The target is ribonuclease H from Planctomycetota.

Target sequence: MSVLTPAEILSVLESAPERELTPEPLALSEGTEAPQVLLFSDGGASPNPGPGGWAFILRSAAPDSEGRLLEVEGAGAVAETTNNRMELTAVIRGLLHLQRSCRILLVSDSQYVLKGLSEWLPGWKRKNWINSKRKPVLNSDLWKILDHLSTQHQITCQWTRGHAGHAENERCDHLVGQIRAEHFGGLG

Starting binder sequence: MIFVFEERFRDRRFSPAGSFYVRYRVDASSLESLREFFDLFGPPRSRAARRALRAFERYFRRR

A model of the two together, with the target as the first chain:
């Protein structure tokens, strides 16, 4: 059942004291020596709106001195949310977990997130978060956080087709399903 | 050797009533490899995770 390192030190840790994560300024890495990281993300709500979940996988693009994988995954559930809020949350939580300014390849099947990062943010900021229909930008609370985090890293975006893309995004989808089932009993 | 441990965080900003977890999966072969991992993803913050790390450090020091 467990993925354990036998005998030496670790048992599967069931829980840690709950901790609040807030954005903190990071020390930016100088030059081109910033660590390279892959960030895979997925999120959704079913029904939408409704109960949802988010997941990320962070992977160092440079394995350790023995070529071994350095990886972190995270997941959470939210009782009342939307697909787009969960996609944003997955990316935000992944970025918040990094302790250093990084060069990041963000792999996502969310055109909403990727277009926001690559295309829409400058205009939203210039217009004080009012969209072209003269209404507040949807999810501006999350977009403001992501905008701040995006200035701390060097992010390149890569789109992938959902359900048929990278194995890592499929793993994120599995984690989302798993966390939703654990919290909401597979509502269905 | 693969070390797996989990930390749980309160999600006041995005899910006020809930929490989320982060699961660390590190295939470490030495203390240097583990230091590289924590420099990027953060050192363990829980008492249980720190206790596990200390046990791991003792294992490698005895080798």

All structures and binding effects here are model predictions, so experiments could tell a different story.

## Candidate 1: positions 17 and 39

Mutating the binder from A to S at position 17 and D to A at position 39 improves predicted binding. Neither site explains why: loop residue 17 has no stable target contact in either form, and residue 39, in the first helix, only grazes the target's Q99 and R100. Elsewhere, binder R10 now meets target E18, and binder D27 gains a backbone hydrogen bond with target L69. This design becomes the template.

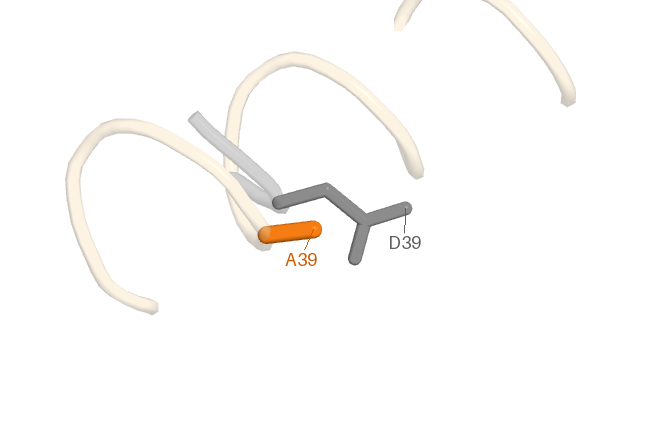
D to A at position 39, with no target residue near enough to draw; close-ups show old side chains in gray, new ones in orange and target residues in blue. These views use one predicted model apiece and draw its polar contacts as dashes; the discussion ignores those that don't recur across predictions.

## Candidate 2: positions 2, 6 and 11

With I to T at position 2, E to D at position 6 and D to S at position 11, predicted binding is essentially unchanged. The first-strand residues 2 and 6 give up only marginal contacts. Loop residue 11 loses its salt bridge to target R93, but the binder shifts and forms backbone hydrogen bonds with target W54 and A77, which may compensate. The template stays.

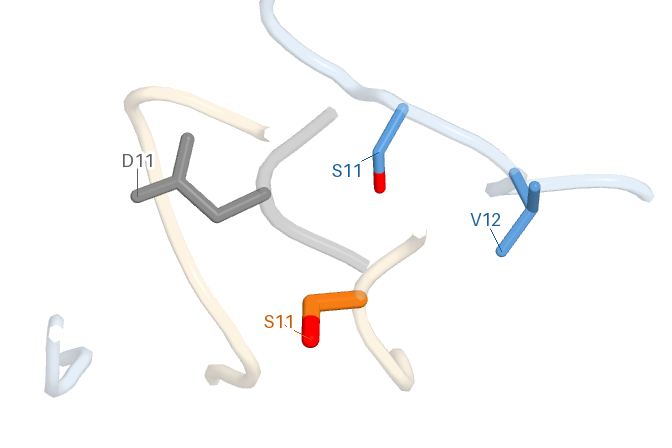
D to S at position 11 near target S11 and V12, with the old binder overlaid on the new pose.

## Candidate 3: positions 8, 27 and 40

R to D at position 8, D to E at position 27 and L to Y at position 40 make a much poorer predicted binder. L40, in the first helix, nestles against the target's nonpolar P35, V37 and L98; the larger tyrosine lies against R100 and C102 instead. On the second strand, E27 keeps the charge of D27 but loses its salt bridge to target R68. Residue 8 loses only fleeting contacts. The binder shifts, and the blame could be shared.

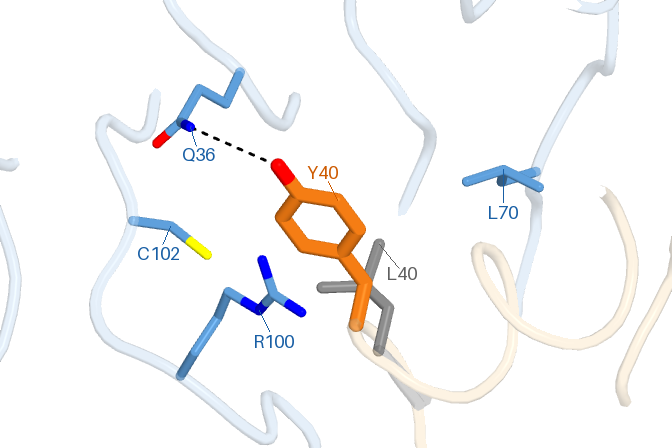
L to Y at position 40 with target Q36, L70, R100 and C102, the old binder overlaid on the new pose.

## Candidate 4: positions 22 and 62

Predicted affinity decreases with V to T at position 22 and R to N at position 62. Threonine still touches target H97 from the second strand, but swaps a methyl for a hydroxyl, which may suit this snug site less well. Residue 62, in the second helix, loses only a faint contact with target M1. The binder also moves, separating its R10 from target E18.

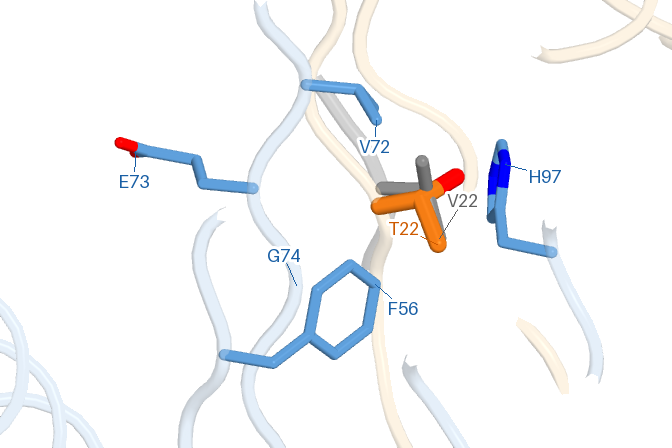
V to T at position 22 among target F56, V72 and H97.

## Candidate 5: positions 21, 37 and 40

Together, Y to L at position 21, F to R at position 37 and L to A at position 40 are predicted to diminish binding sharply. L21 keeps the backbone hydrogen bond to target A75 but loses tyrosine's packing against A75 and I179. R37 gains a salt bridge to target D64 while leaving V72, and A40 is too short to reach target V37 and L98. The lost nonpolar contact probably outweighs the new charge pair.

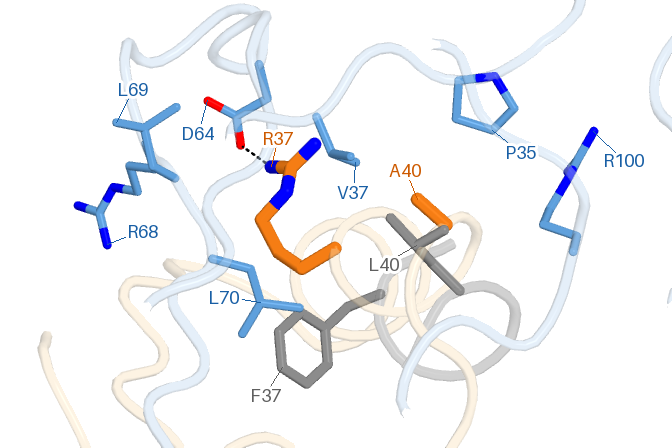
F to R at position 37 and L to A at position 40, with target P35, V37, D64 and L70.

## Candidate 6: positions 6, 11 and 27

Predicted affinity is lower after E to Y at position 6, D to L at position 11 and D to W at position 27. Y6 and L11 find no lasting partner, while W27 rests against target E66 and R68. Removing the aspartates breaks the salt bridges to target R93 and R68, and the added bulk apparently cannot replace them.

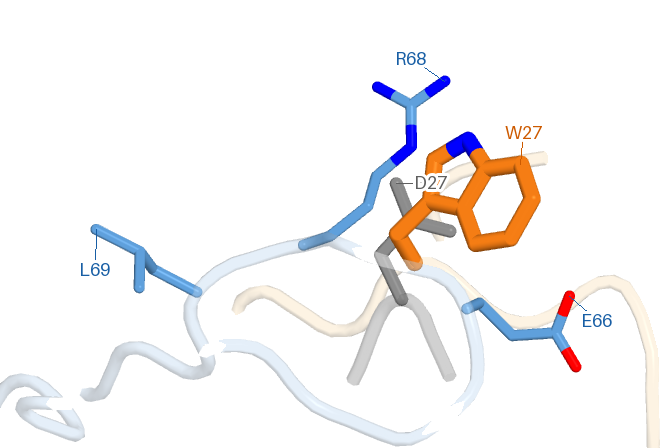
D to W at position 27 beside target E66, R68 and L69.

## Candidate 7: positions 3 and 28

Changing F to L at position 3 and A to Y at position 28 reduces predicted binding. The first-strand F3 touches target L4, whereas leucine does not. Y28, on the second strand, makes no stable contact where alanine skimmed target D64 and R68. Binder F14 also loses touch with target I92, so several small losses may add up.

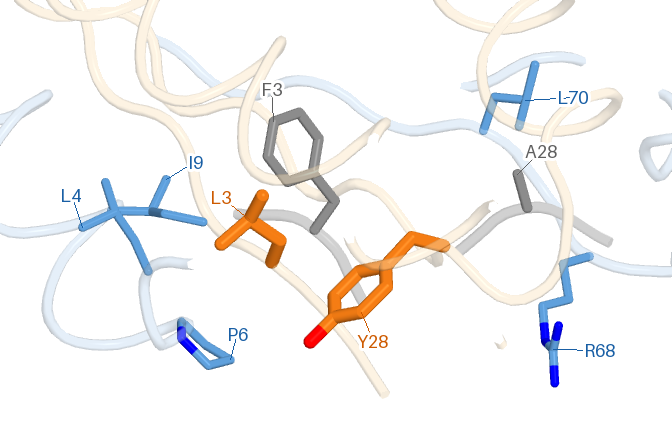
F to L at position 3 and A to Y at position 28, with target L4, P6, I9, R68 and L70.

## Candidate 8: positions 16, 18 and 29

P to D at position 16, G to P at position 18 and S to D at position 29 give a better predicted binder. All are loop residues. Where P16 had no stable contact, D16 forms a salt bridge with target R85 and touches T89 and L142, despite the nearby negative D141. P18 hardly meets the target but may stiffen the loop, and binder S17 now contacts target W54 and hydrogen bonds to R93.

D29 trades a hydrogen bond with target D64 for a salt bridge with R68, though it sits near the acidic D64 and E66. No single mutation can be credited, and all carry forward in the new template.

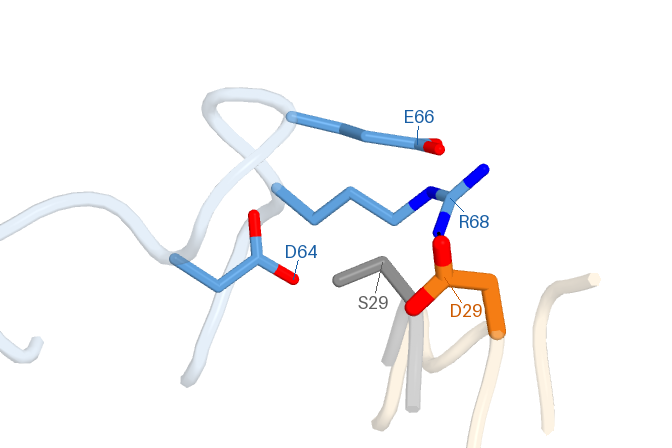
S to D at position 29 with target D64, E66 and R68.

## Candidate 9: positions 11 and 19

Predicted affinity falls steeply with D to L at position 11 and S to T at position 19. Leucine again forfeits the salt bridge to target R93, while T19, like serine, only brushes target G76 and A77. The loop between them suffers too: binder D16 loses target T89, and binder S17 loses target W54. That wider disturbance may account for the size of the drop.

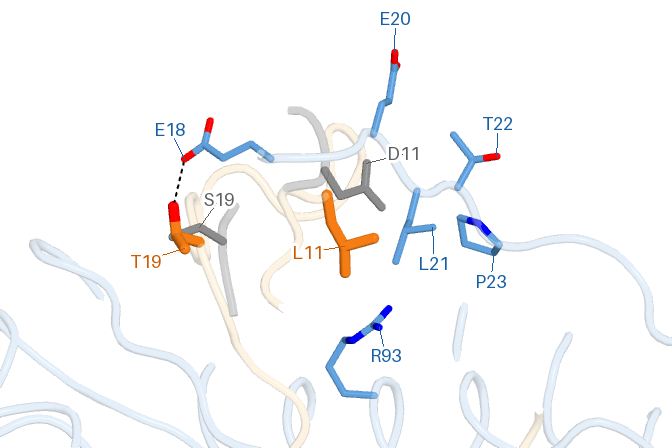
D to L at position 11 and S to T at position 19, with target E18, E20, T22 and R93.

## Candidate 10: positions 4 and 7

V to R at position 4 and E to R at position 7 leave predicted binding about the same. Neither arginine engages the target from the first strand. Residue 4 loses a marginal contact with target I9 and residue 7 a salt bridge to target R19, suggesting that these contacts matter little. The template is kept.

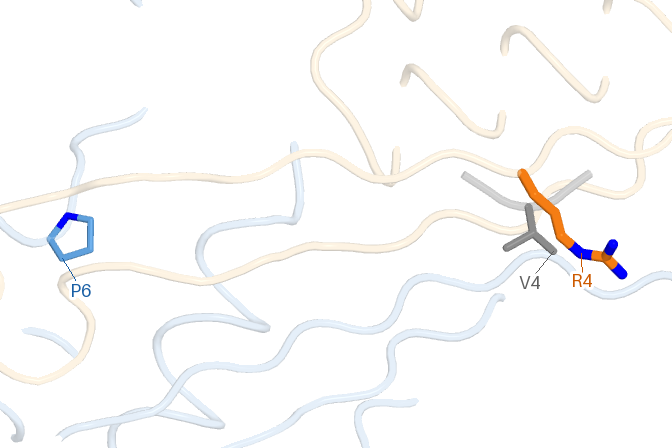
V to R at position 4 near target P6.

## Candidate 11: positions 7 and 17

With E to W at position 7 and S to L at position 17, predicted affinity is far lower. W7 exchanges the salt bridge to target R19 for contact with L13. Since losing that bridge was just tolerated, position 17 is the likelier cause. Serine fits against target W54 and hydrogen bonds to R93; leucine, bulkier and lacking a hydroxyl, meets target V78 instead as the binder shifts.

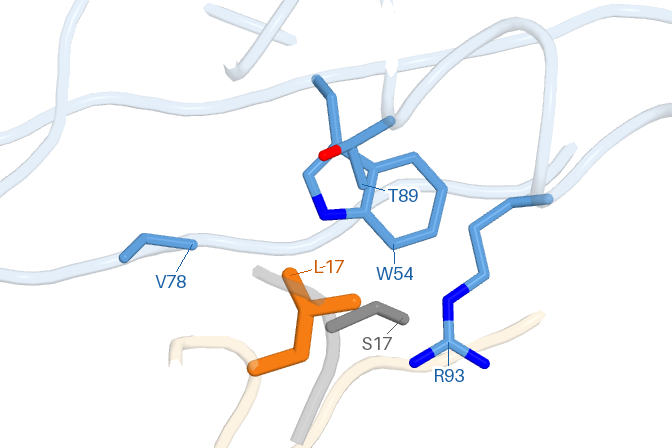
S to L at position 17 with target W54, V78, T89 and R93.

## Candidate 12: position 43

P to A at position 43 has no clear effect on predicted binding. Proline in this loop has no stable target contact, and alanine merely grazes target L13. The binder shifts, with small contact changes elsewhere, and the mutation is not retained.

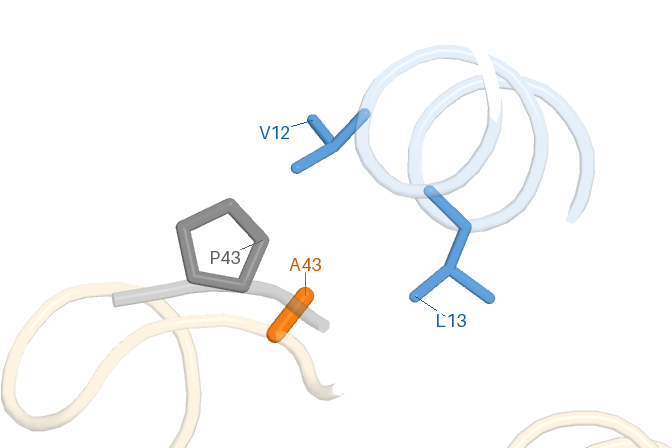
P to A at position 43 near target V12 and L13.

## Candidate 13: positions 13 and 21

Predicted affinity holds level with R to K at position 13 and Y to F at position 21. F21 preserves the contacts with target A75 and I179, so the tyrosine hydroxyl looks dispensable. In the loop, K13 loses arginine's links to target E20 and T22 at no evident cost. The template stays.

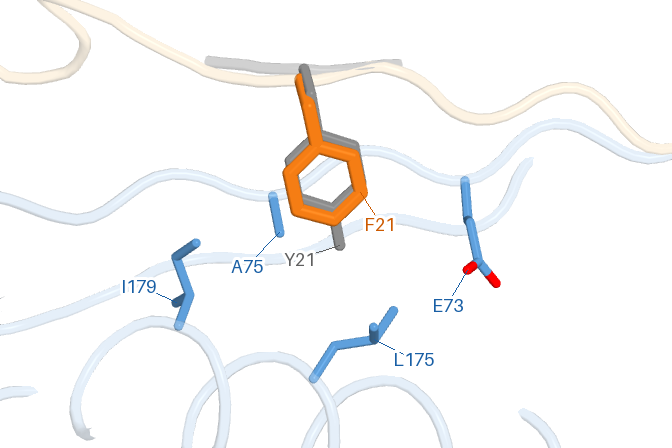
Y to F at position 21 with target E73, A75, L175 and I179.

## Candidate 14: positions 3 and 16

F to W at position 3 and D to E at position 16 are predicted to boost binding. Residue 3 has no stable target contact before or after. The longer E16 keeps the salt bridge to target R85, adds a hydrogen bond to T81 and contact with M86, and no longer sits close to the negative D141. That makes it the more plausible contributor, although it is not tested alone. Both mutations enter the template.

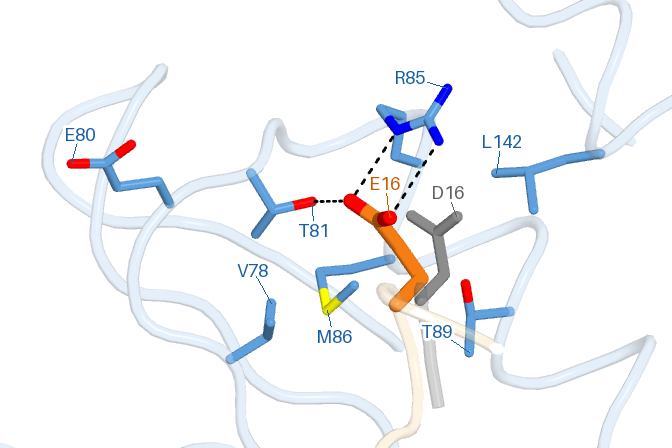
D to E at position 16 with target T81, R85, M86, T89 and L142.

## Candidate 15: positions 16 and 39

E to R at position 16 and A to D at position 39 yield a poorer predicted binder. R16 loses all of glutamate's contacts, as might be expected for a positive charge facing target R85. The binder shifts, and its D11 separates from target R93. Residue 39 remains on the fringe of target Q99 and R100, so its role is unclear.

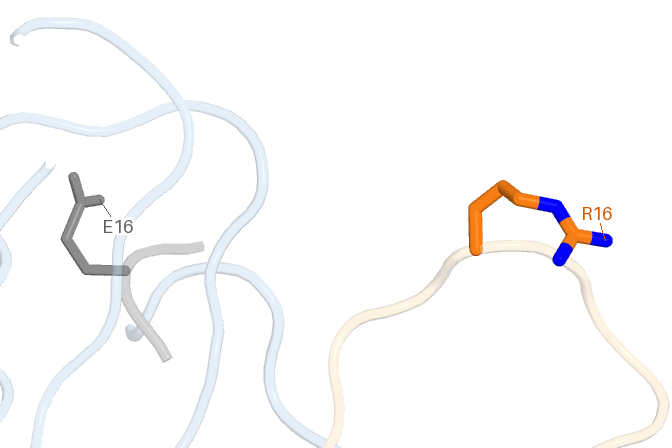
E to R at position 16, with the old binder overlaid on the new pose and no target residue near enough to draw.

## Candidate 16: positions 11 and 13

Predicted binding is reduced by D to S at position 11 and R to L at position 13. Serine hydrogen bonds to target R93 but cannot pair with its charge, and binder F14 loses contact with the same arginine. L13 settles against target V12. A looser hold on R93 may be responsible, though S11 was tolerated in candidate 2, on a different template.

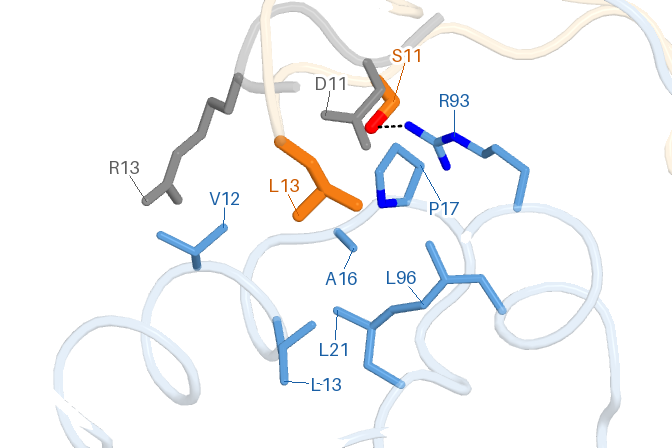
D to S at position 11 and R to L at position 13, with target V12, L13 and R93.

## Candidate 17: position 4

Predicted affinity increases with V to E at position 4. The mutation stands alone, yet neither side chain makes a stable target contact, so there is no direct explanation. Elsewhere, binder F14 gains contact with target I145 and binder F41 with target E71, while binder R25 loses its salt bridge to E71. This becomes the template.

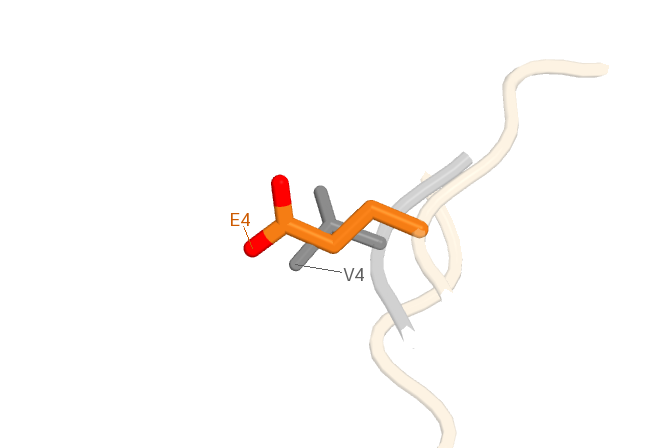
V to E at position 4, with no target residue near enough to draw.

## Candidate 18: positions 21, 25 and 36

Y to R at position 21, R to Y at position 25 and E to D at position 36 leave predicted affinity roughly unchanged. R21 still touches target I179 and adds a hydrogen bond to Q178 and a salt bridge to E182. Y25 lies along target E71 and hydrogen bonds to E73, but binder R23 loses its salt bridge to E73. The backbone pairing survives, and helix residue 36 makes no stable contact either way. Gains and losses seem to cancel, and the template stays.

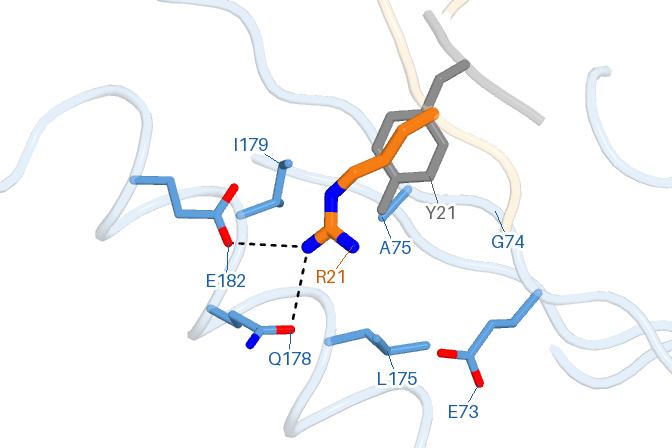
Y to R at position 21 with target A75, Q178, I179 and E182.

## The final design

Candidate 17 is the best overall, with a confidently modelled interface and much higher predicted affinity than the start. It carries W3, E4, E16, S17, P18, D29 and A39.

Final binder sequence: MIWEFEERFRDRRFSESPSFYVRYRVDADSLESLREFFALFGPPRSRAARRALRAFERYFRRR

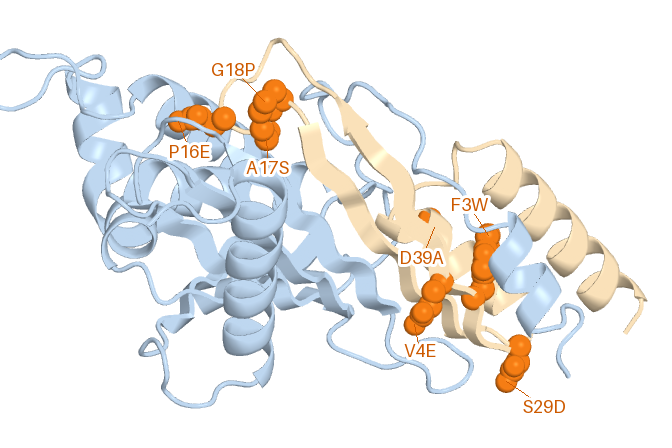
The final complex, with the target in pale blue, the binder in pale orange and side chains that differ from the start as orange spheres.

## What this target wants

The predictions favor a binder strand whose residues 21, 23 and 25 pair through the backbone with target A75, E73 and E71. Position 21 does well with a side chain that reaches target I179, whether Y, F or R. Nonpolar and aromatic groups surround this pairing: binder F20 meets target W54, V22 and Y24 meet V72 and H97, and F37, L40 and F41 cover the patch formed by target P35, V37, L58, L70, V72 and L98.

The models also favor acids facing the target's arginines: binder D11 at R93, E16 at R85, and D27 and D29 at R68. A small polar residue suits position 17, while binder F14 lies against target L142 and I145. W3 and E4 accompany predicted gains without a clear structural reason.

The changes to avoid, with the caveat that each was tested alongside others, are a positive charge at 16, leucine at 11 or 17, replacing D27, a polar residue at 22 or 37, and a much larger or smaller side chain at 40.